Swapping antibody side chains on the surface of an acylphosphatase

The surface this antibody Fv covered on its target, an acylphosphatase from Nitrososphaerota, centered on a loop with exposed backbone and a phenylalanine, leading into a helix. Beside it lay strands bearing an arginine, an isoleucine and a glutamate, bordered by further loops.

Target sequence: MTNQRVRLFVTGRVQGVFFRQSLKAKSIQNNVFGWVKNLPDGRVECVLEGTGDNVSKLVKWAHVGPANSIVENVEIHDEEFNNEFSKFDVLY

Starting binder: VH: QVQLVQSGAEVKKPGASVKVSCKAFGYSFAGHDIHWVRQAPGQGLEWVGWIGPSTGKTNYAQKFQGRVTMTRDTSISTAYMELSRLRSDDTAVYYCARTDQDTGALEIWGQGTMVTVSS VL: DIQMTQSPSSVSASVGDRVTIACRASESSSLGFNWYQQRPGKAPQLLIYAASNLQSGVPSRFSGSGSGTDFTLTINSLQPEDFATYYCQQNYKRVSTFGGGTKLEIK

Predicted complex (target, then binder):
């Protein structure tokens, strides 16, 4: 079972729709840690660390998002796993 | 200061179109949807639709489908609502409102634009 | 299409009274449910977001509750500045609807 870290950039109607809070809840439920923030350009950026299977679940969810969202694109960047996080934060 | 400033009052004849502007100040325009809400004299609030300034995506109340167009110009942080084929029951104050970055609640409201439709 | 029923349409009350306003939505989420106050001649102002959270600067005498399809706004110990019209709003699946409003008048 491999450990994985990814950085996502989510494009669409993704701010003001509880995207960050939903991602946090979903991540904690699946033992995925990191952070999520809104970018000034209207995108959402996050870092997800965990097992490959659990990170994959969150990446799949990010393509859908919460009910009020419209996700148009998820840009995925693989990063070196560092075991950096023990919690999941919404950053402001 | 965070604020929305709308264009001035309009008087129109039935069958014409009106375009109301909503200029944003003091925040990142791309990160917040703009809703349009109208209020006829002595009446309640009526949702017209929203526009996402980053993508230009819109959604309109069914009542206004085919008559309303919402646009924006990100270079000047301005949203627009155009309503066509006006009739007397379109007489109302038209508000723009900006969402909160988390919840989508309408946190900041413009001052309103009175549109009067009379022959 | 969201159907919103707000009641009562008007209420007459005295300073110091407790008032409760109700809304029912045909399709709902508490996260997308909000309350607004509108004073005569003014734009609406957000009071409560996500059913129960007070907007910054809103006095603690205001409270919101509810879940599912039924929501309430309560004002404890009315003040002179509370005489206004109140609207509920539901944002659900990219569509929004306002309730019909409740006009709160001084007795």
């Amino acid at each position: 079972m491999t450990n994985q870290r990814v950085r996502l950039f989510v494009t669409g109607r993704v701010q003001g729709v509880f995207f960050r809070q939903s991602l946090k809840a979903k991540s904690i439920q699946n033992n995925v840690f990191g952070w999520v923030k809104n970018l000034p350009d209207g995108r959402v950026e996050c870092v997800l660390e965990g097992t490959g299977d659990n990170v994959s679940k969150l990446v799949k969810w990010a393509h859908v998002g919460p009910a009020n969202s419209i996700v148009e694109n998820v840009e995925i960047h693989d990063e070196e796993f560092n075991n950096e996080f023990s919690k999941f934060d919404v950053l402001y | 200061q965070v604020q929305l400033v709308q264009s001035g009052a309009e008087v129109k004849k039935p069958g014409a179109s009106v375009k109301v502007s909503c200029k944003a100040f003091g925040y990142s325009f791309a990160g917040h949807d703009i809703h349009w809400v109208r209020q006829a004299p002595g009446q309640g609030l009526e949702w017209v639709g929203w526009i996402g300034p980053s993508t230009g995506k819109t959604n309109y109340a069914q009542k206004f489908q085919g008559r309303v167009t919402m646009t924006r110009d990100t270079s000047i942080s301005t949203a627009y609502m155009e309503l066509s084929r006006l009739r007397s029951d379109d007489t109302a104050v038209y508000y723009c409102a900006r969402t909160d970055q988390d919840t989508g609640a309408l946190e900041i409201w413009g001052q309103g634009t009175m549109v009067t439709v009379s022959s | 299409d969201i159907q919103m029923t707000q009641s009562p349409s008007s209420v007459s009350a005295s300073v110091g009274d407790r008032v409760t306003i109700a809304c029912r939505a045909s399709e709902s989420s508490s996260l997308g449910f909000n309350w607004y106050q509108q004073r005569p001649g003014k734009a609406p102002q957000l009071l409560i977001y996500a059913a129960s959270n007070l907007q910054s600067g809103v006095p603690s005498r205001f409270s919101g509750s509810g879940s599912g399809t039924d929501f309430t706004l309560t004002i404890n110990s009315l003040q002179p500045e509370d005489f206004a019209t109140y609207y509920c709003q539901q944002n659900y699946k990219r569509v929004s609807t306002f309730g019909g409003g409740t006009k709160l008048e001084i007795k």

Target and binder were modeled together, so all the structures and binding outcomes here are predictions, not measurements. Numbering is sequential along each chain and follows no antibody scheme. Binder residues are marked VH or VL, and unmarked ones belong to the target. Each mutant was made from the best design so far, the incumbent, and compared with it.

The first mutant, VH G104S, changed a CDR-H3 glycine whose backbone hydrogen-bonded to that of Gly16 in the central loop. Introducing serine greatly decreased predicted affinity, and the starting design stayed. The mutant could not be placed reliably on the target. This close approach may leave no room for a side chain, or may need a backbone shape that glycine adopts most easily.

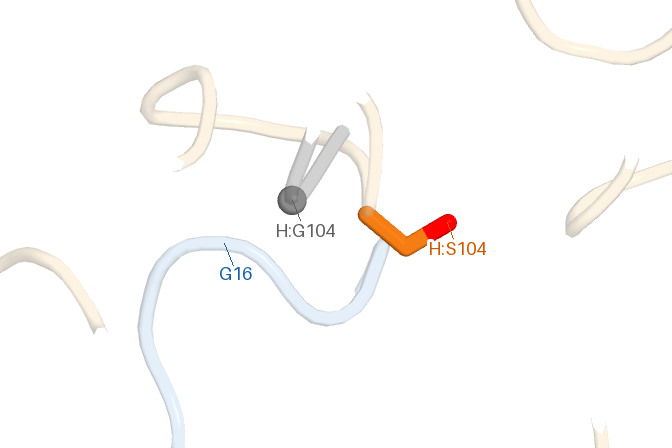
VH G104S beside Gly16, with the old side chain in gray, the new one in orange and target residues in blue. Only one of the repeated predictions is pictured each time, with dashes for its possible hydrogen bonds; the text follows the consensus of the predictions, so the two can differ.

VH K57L replaced a CDR-H2 lysine that lay against Glu72 and formed a salt bridge with it. The binder ended up binding far better in the model, and this mutant became the incumbent. The leucine rested on Ile70, suggesting that nonpolar contact with this strand was worth more than the charge pair, which has to compete with water.

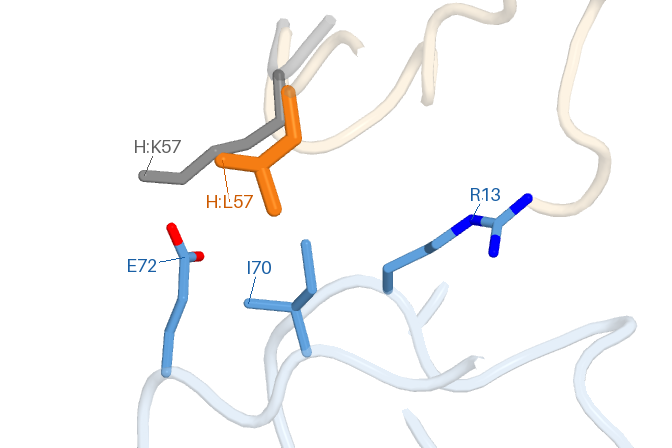
VH K57L with Arg13, Ile70 and Glu72.

VH S54K lengthened a CDR-H2 serine that only grazed Gly12, Asp41 and Gly42. Under this swap, predicted affinity went down sharply, so serine stayed. The lysine hydrogen-bonded to the backbone of Asp41, but VH Ala30 lost its contact with that residue, and VH Asp102 lost its hydrogen bond to Gln21. Accommodating the long side chain probably disturbed the wider fit.

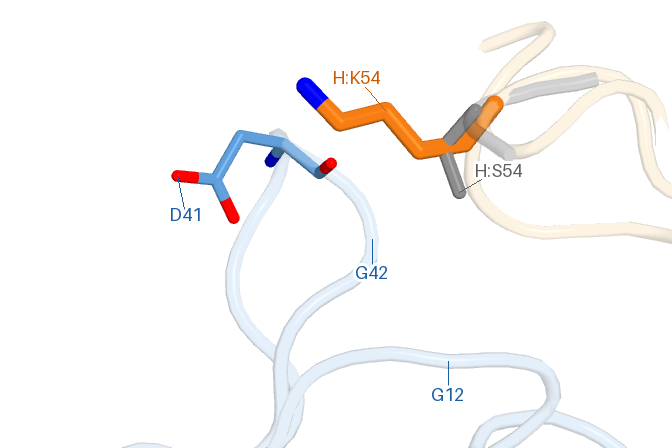
VH S54K with Gly12, Asp41 and Gly42.

VH T103P put proline in place of a CDR-H3 threonine that leaned on Phe18. The swap seemed to diminish modeled affinity severely and was dropped. No dependable bound arrangement emerged. Proline restricts the backbone and removes its amide hydrogen, either of which might have upset the shape of CDR-H3.

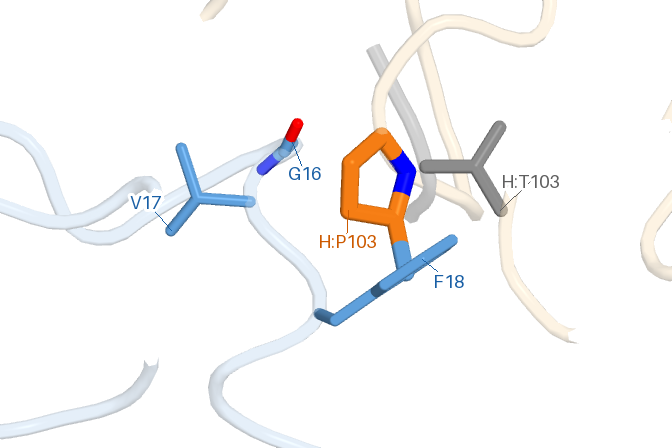
VH T103P with Gly16, Val17 and Phe18.

VL N91E gave a negative charge to a CDR-L3 position where asparagine had just brushed Asn68. Predicted affinity was classed as greatly improved, making this the incumbent. The glutamate formed a salt bridge with Arg13 and settled against Asn68, to which its backbone also hydrogen-bonded. Its extra reach and its attraction to the arginine likely explained the gain.

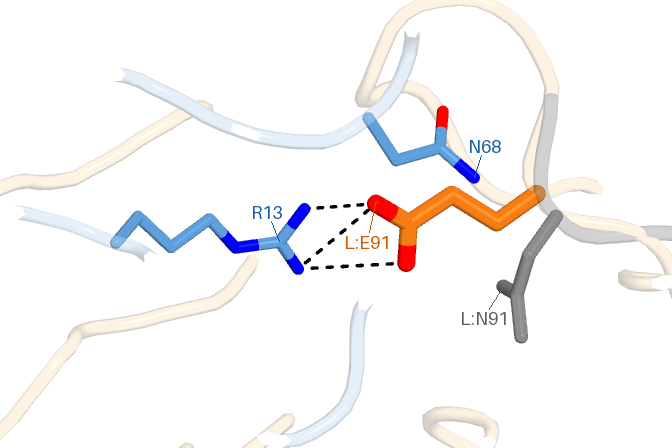
VL N91E with Arg13 and Asn68.

VH W50D exchanged a CDR-H2 tryptophan that covered Arg13 and Ile70 for aspartate. Introducing it decreased computed affinity by a wide margin, and the incumbent stood. The aspartate found no lasting contact. VL Glu91 also stopped packing against Asn68, and VL Arg94 lost its hydrogen bond to the Ala67 backbone. The broad ring apparently filled space that a short acid could not, and may have supported CDR-L3.

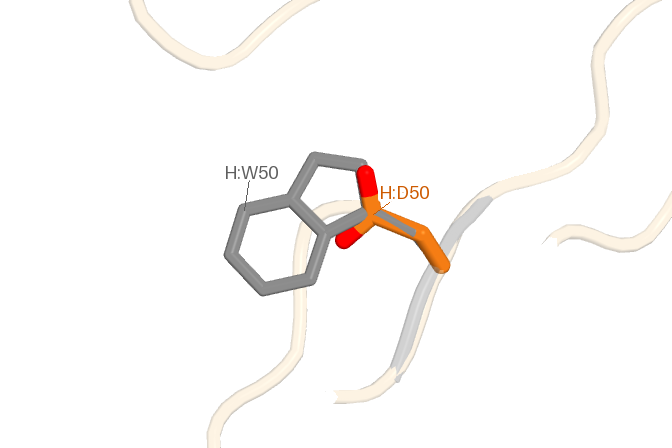
VH W50D, with the previous binder overlaid on the mutant's pose.

VH L57I changed the branching of the leucine, which by then touched both Ile70 and Glu72. As for binding, the mutant was predicted to do about as well as before, so leucine remained. Isoleucine kept both partners and also reached Gly12. Either nonpolar shape appeared to suit this patch.

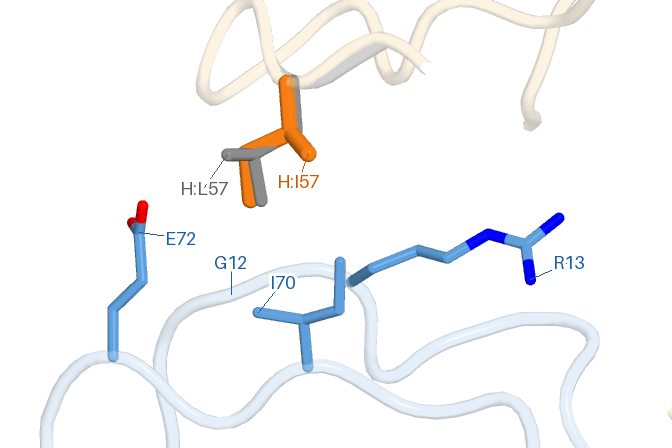
VH L57I with Gly12, Arg13, Ile70 and Glu72.

VH G52T added a side chain to a CDR-H2 glycine that had no persistent contact with the target. Under this swap, predicted affinity went up, and the mutant took over as incumbent. The threonine lay against Arg13, plausibly filling a small gap beside the arginine.

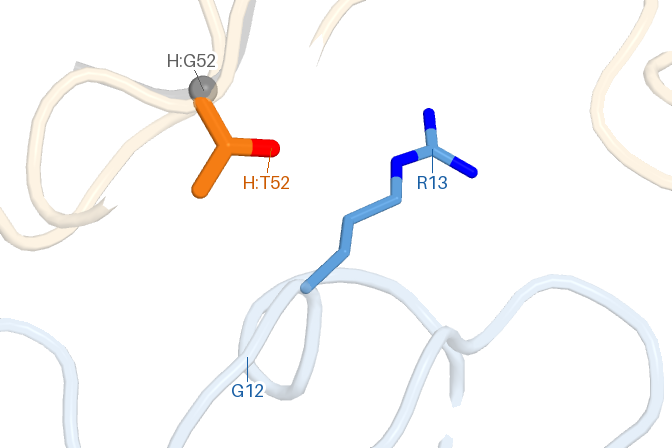
VH G52T with Gly12 and Arg13.

VH D33W replaced the CDR-H1 aspartate that formed a salt bridge with Arg13. The swap seemed to diminish predicted affinity greatly and was not kept. Tryptophan pressed against Arg13 and Gln15 and hydrogen-bonded to the Gln15 backbone. Meanwhile VH Thr55 lost touch with Glu72, and VH Asp102 lost its packing and hydrogen bond with Tyr92. The new contacts probably could not repay the missing charge pair and the disruption elsewhere.

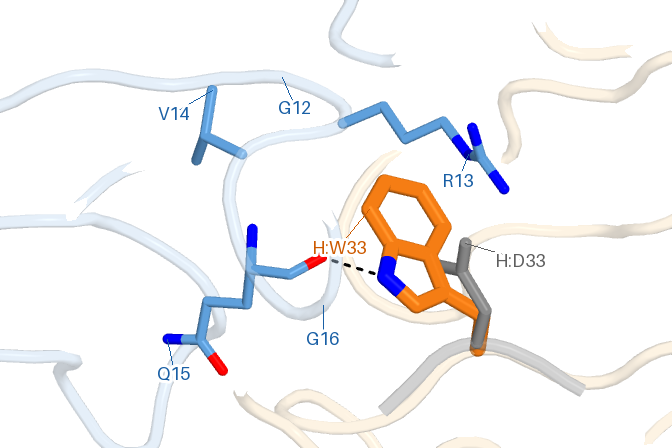
VH D33W with the target stretch from Gly12 to Gln15 and Gly16.

VH D33F put phenylalanine in place of the same acidic partner of Arg13. Modeled affinity came out badly compromised, so aspartate stayed. The ring touched Arg13, Gln15, Gly16 and Val17, while VH Thr52 lost its contact with Arg13. Together, the two aromatic mutants suggested that a compact negative charge mattered more here than added surface.

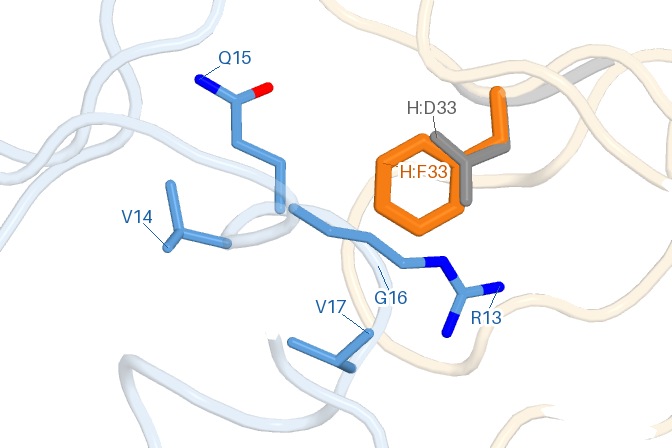
VH D33F with the target stretch from Arg13 to Val17.

VL G32V enlarged a CDR-L1 glycine that made only glancing contact with Phe18. Introducing valine left predicted affinity essentially unchanged, and glycine was retained. The valine did sit against Phe18, and the contacts did not explain why that brought no benefit.

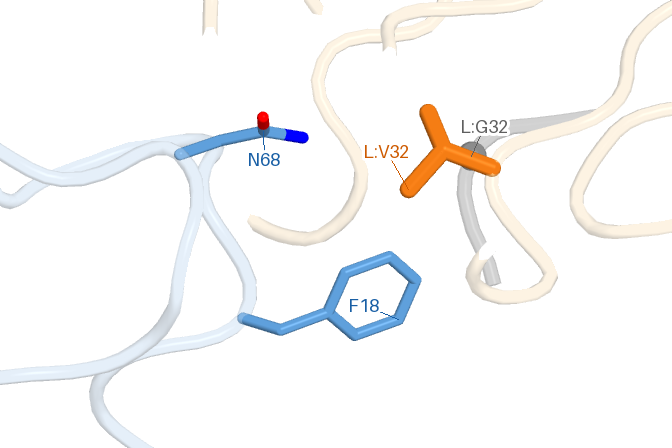
VL G32V with Phe18 and Asn68.

VH T103S trimmed a methyl group from the CDR-H3 threonine resting on Phe18. The binder ended up with about the same expected affinity, and the incumbent stayed. Serine still met the ring, so the methyl group appeared dispensable.

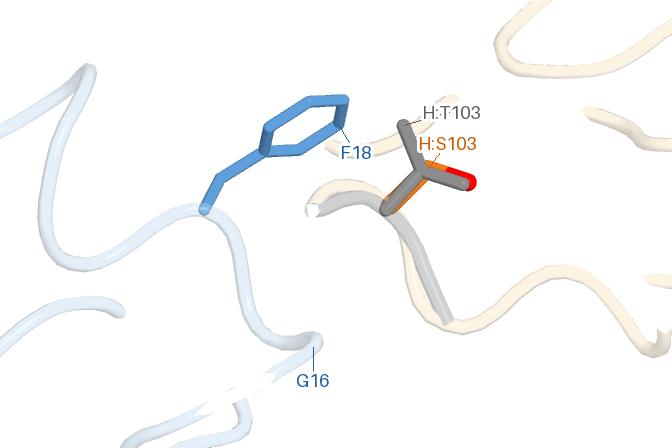
VH T103S with Gly16 and Phe18.

VH T103V traded the hydroxyl of that same threonine beside Phe18 for a methyl group. Under this swap, computed affinity held steady, and threonine again remained. Valine also lay against Phe18. With both serine and valine tolerated, the trouble with proline looked more like a backbone effect than the loss of a particular side-chain group.

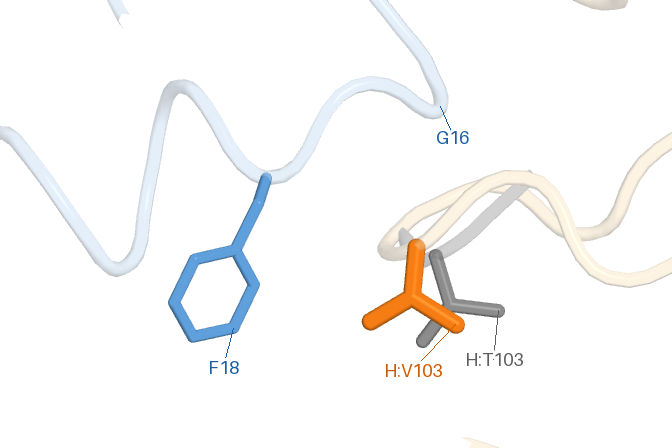
VH T103V with Gly16 and Phe18.

VL L31K placed lysine where a CDR-L1 leucine touched Phe18. The swap seemed to leave predicted affinity intact and was not carried forward. Lysine maintained the contact, perhaps because its hydrocarbon stem could stand in for leucine while its charge stayed in water.

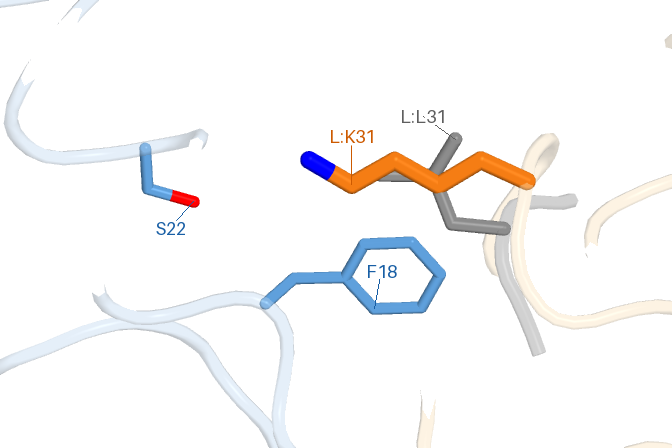
VL L31K with Phe18 and Ser22.

VH Q101E altered a CDR-H3 glutamine that rested on Tyr92 and used its backbone to hydrogen-bond with Gly16, Arg20 and Asn38. Predicted affinity was rated about unaltered, so glutamine stayed. Glutamate kept the Gly16, Asn38 and Tyr92 contacts, with a salt bridge to Arg20 in place of the backbone bond. That may have been an even trade, given the cost of drawing a charge out of water.

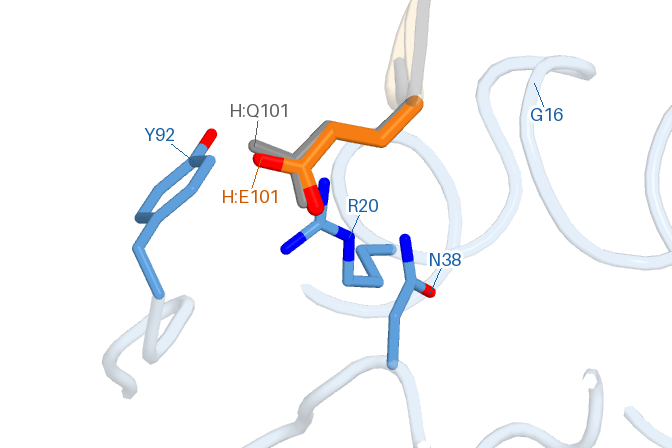
VH Q101E with Gly16, Arg20, Asn38 and Tyr92.

VH A30Q extended a CDR-H1 alanine that sat against Asp41. Introducing glutamine left modeled affinity about where it was, and the incumbent stood. The longer side chain touched the same residue and found no new partner, so its extra atoms probably contributed little.

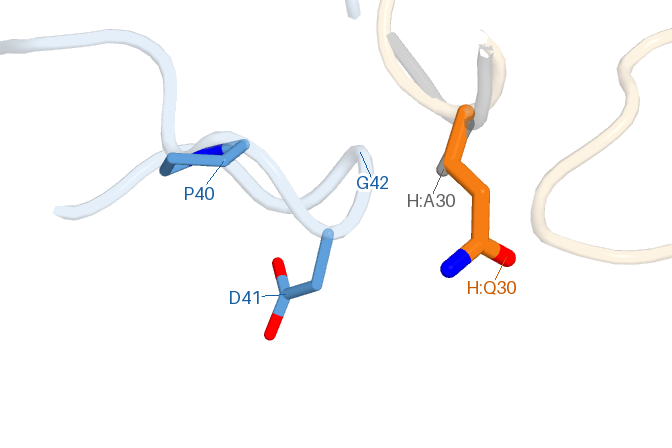
VH A30Q with Pro40, Asp41 and Gly42.

VH T55A shortened a CDR-H2 threonine in contact with Gly12 and Glu72. As for this mutant, it was predicted to bind about as well as the incumbent, which kept its place. Alanine held on to Gly12 but not Glu72, while VH Leu57 gained a contact with Arg13 that may have offset the loss.

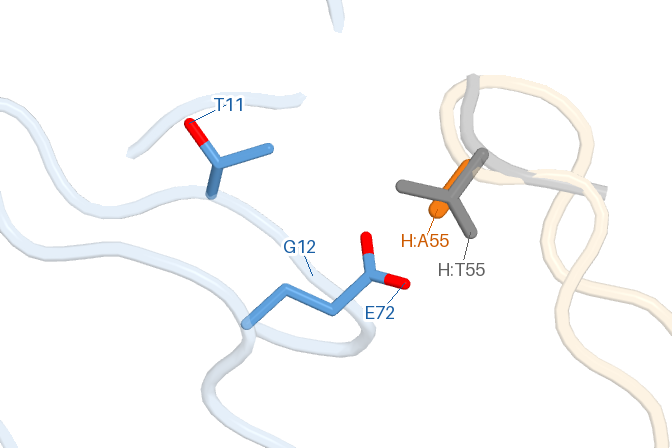
VH T55A with Thr11, Gly12 and Glu72.

The best design of the series carried VH K57L, VH G52T and VL N91E. It was predicted to bind far better than the start, and its interface was modeled with confidence.

Final binder: VH: QVQLVQSGAEVKKPGASVKVSCKAFGYSFAGHDIHWVRQAPGQGLEWVGWITPSTGLTNYAQKFQGRVTMTRDTSISTAYMELSRLRSDDTAVYYCARTDQDTGALEIWGQGTMVTVSS VL: DIQMTQSPSSVSASVGDRVTIACRASESSSLGFNWYQQRPGKAPQLLIYAASNLQSGVPSRFSGSGSGTDFTLTINSLQPEDFATYYCQQEYKRVSTFGGGTKLEIK

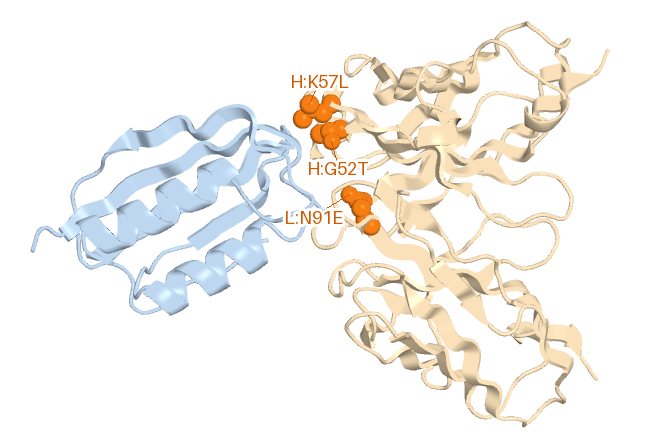
The whole final complex, with the target in pale blue, the binder in pale orange and the side chains that differ from the start as orange spheres.

On this target, the predictions favored surrounding Arg13 with both charge and packing: acids at VH 33 and VL 91, a broad tryptophan at VH 50 and a small threonine at VH 52. Over Ile70 and Glu72, they preferred leucine or isoleucine at VH 57 to a salt-bridging lysine.

Along the central loop, the favored design paired its CDR-H3 backbone with that of Gly16, Val17 and Phe18, keeping glycine at VH 104. VH Asp102 engaged Arg20, Gln21 and Tyr92, and VL Arg94 held the stretch from Ala67 to Ile70, although neither position was varied. There was more freedom around Phe18, at VH 103, VL 31 and VL 32, and in the swaps tried at VH 30, VH 55 and VH 101.

The predictions argued against proline at VH 103, serine at VH 104, a long lysine at VH 54, a short acid at VH 50 and aromatic rings at VH 33, even when those rings touched more of the target.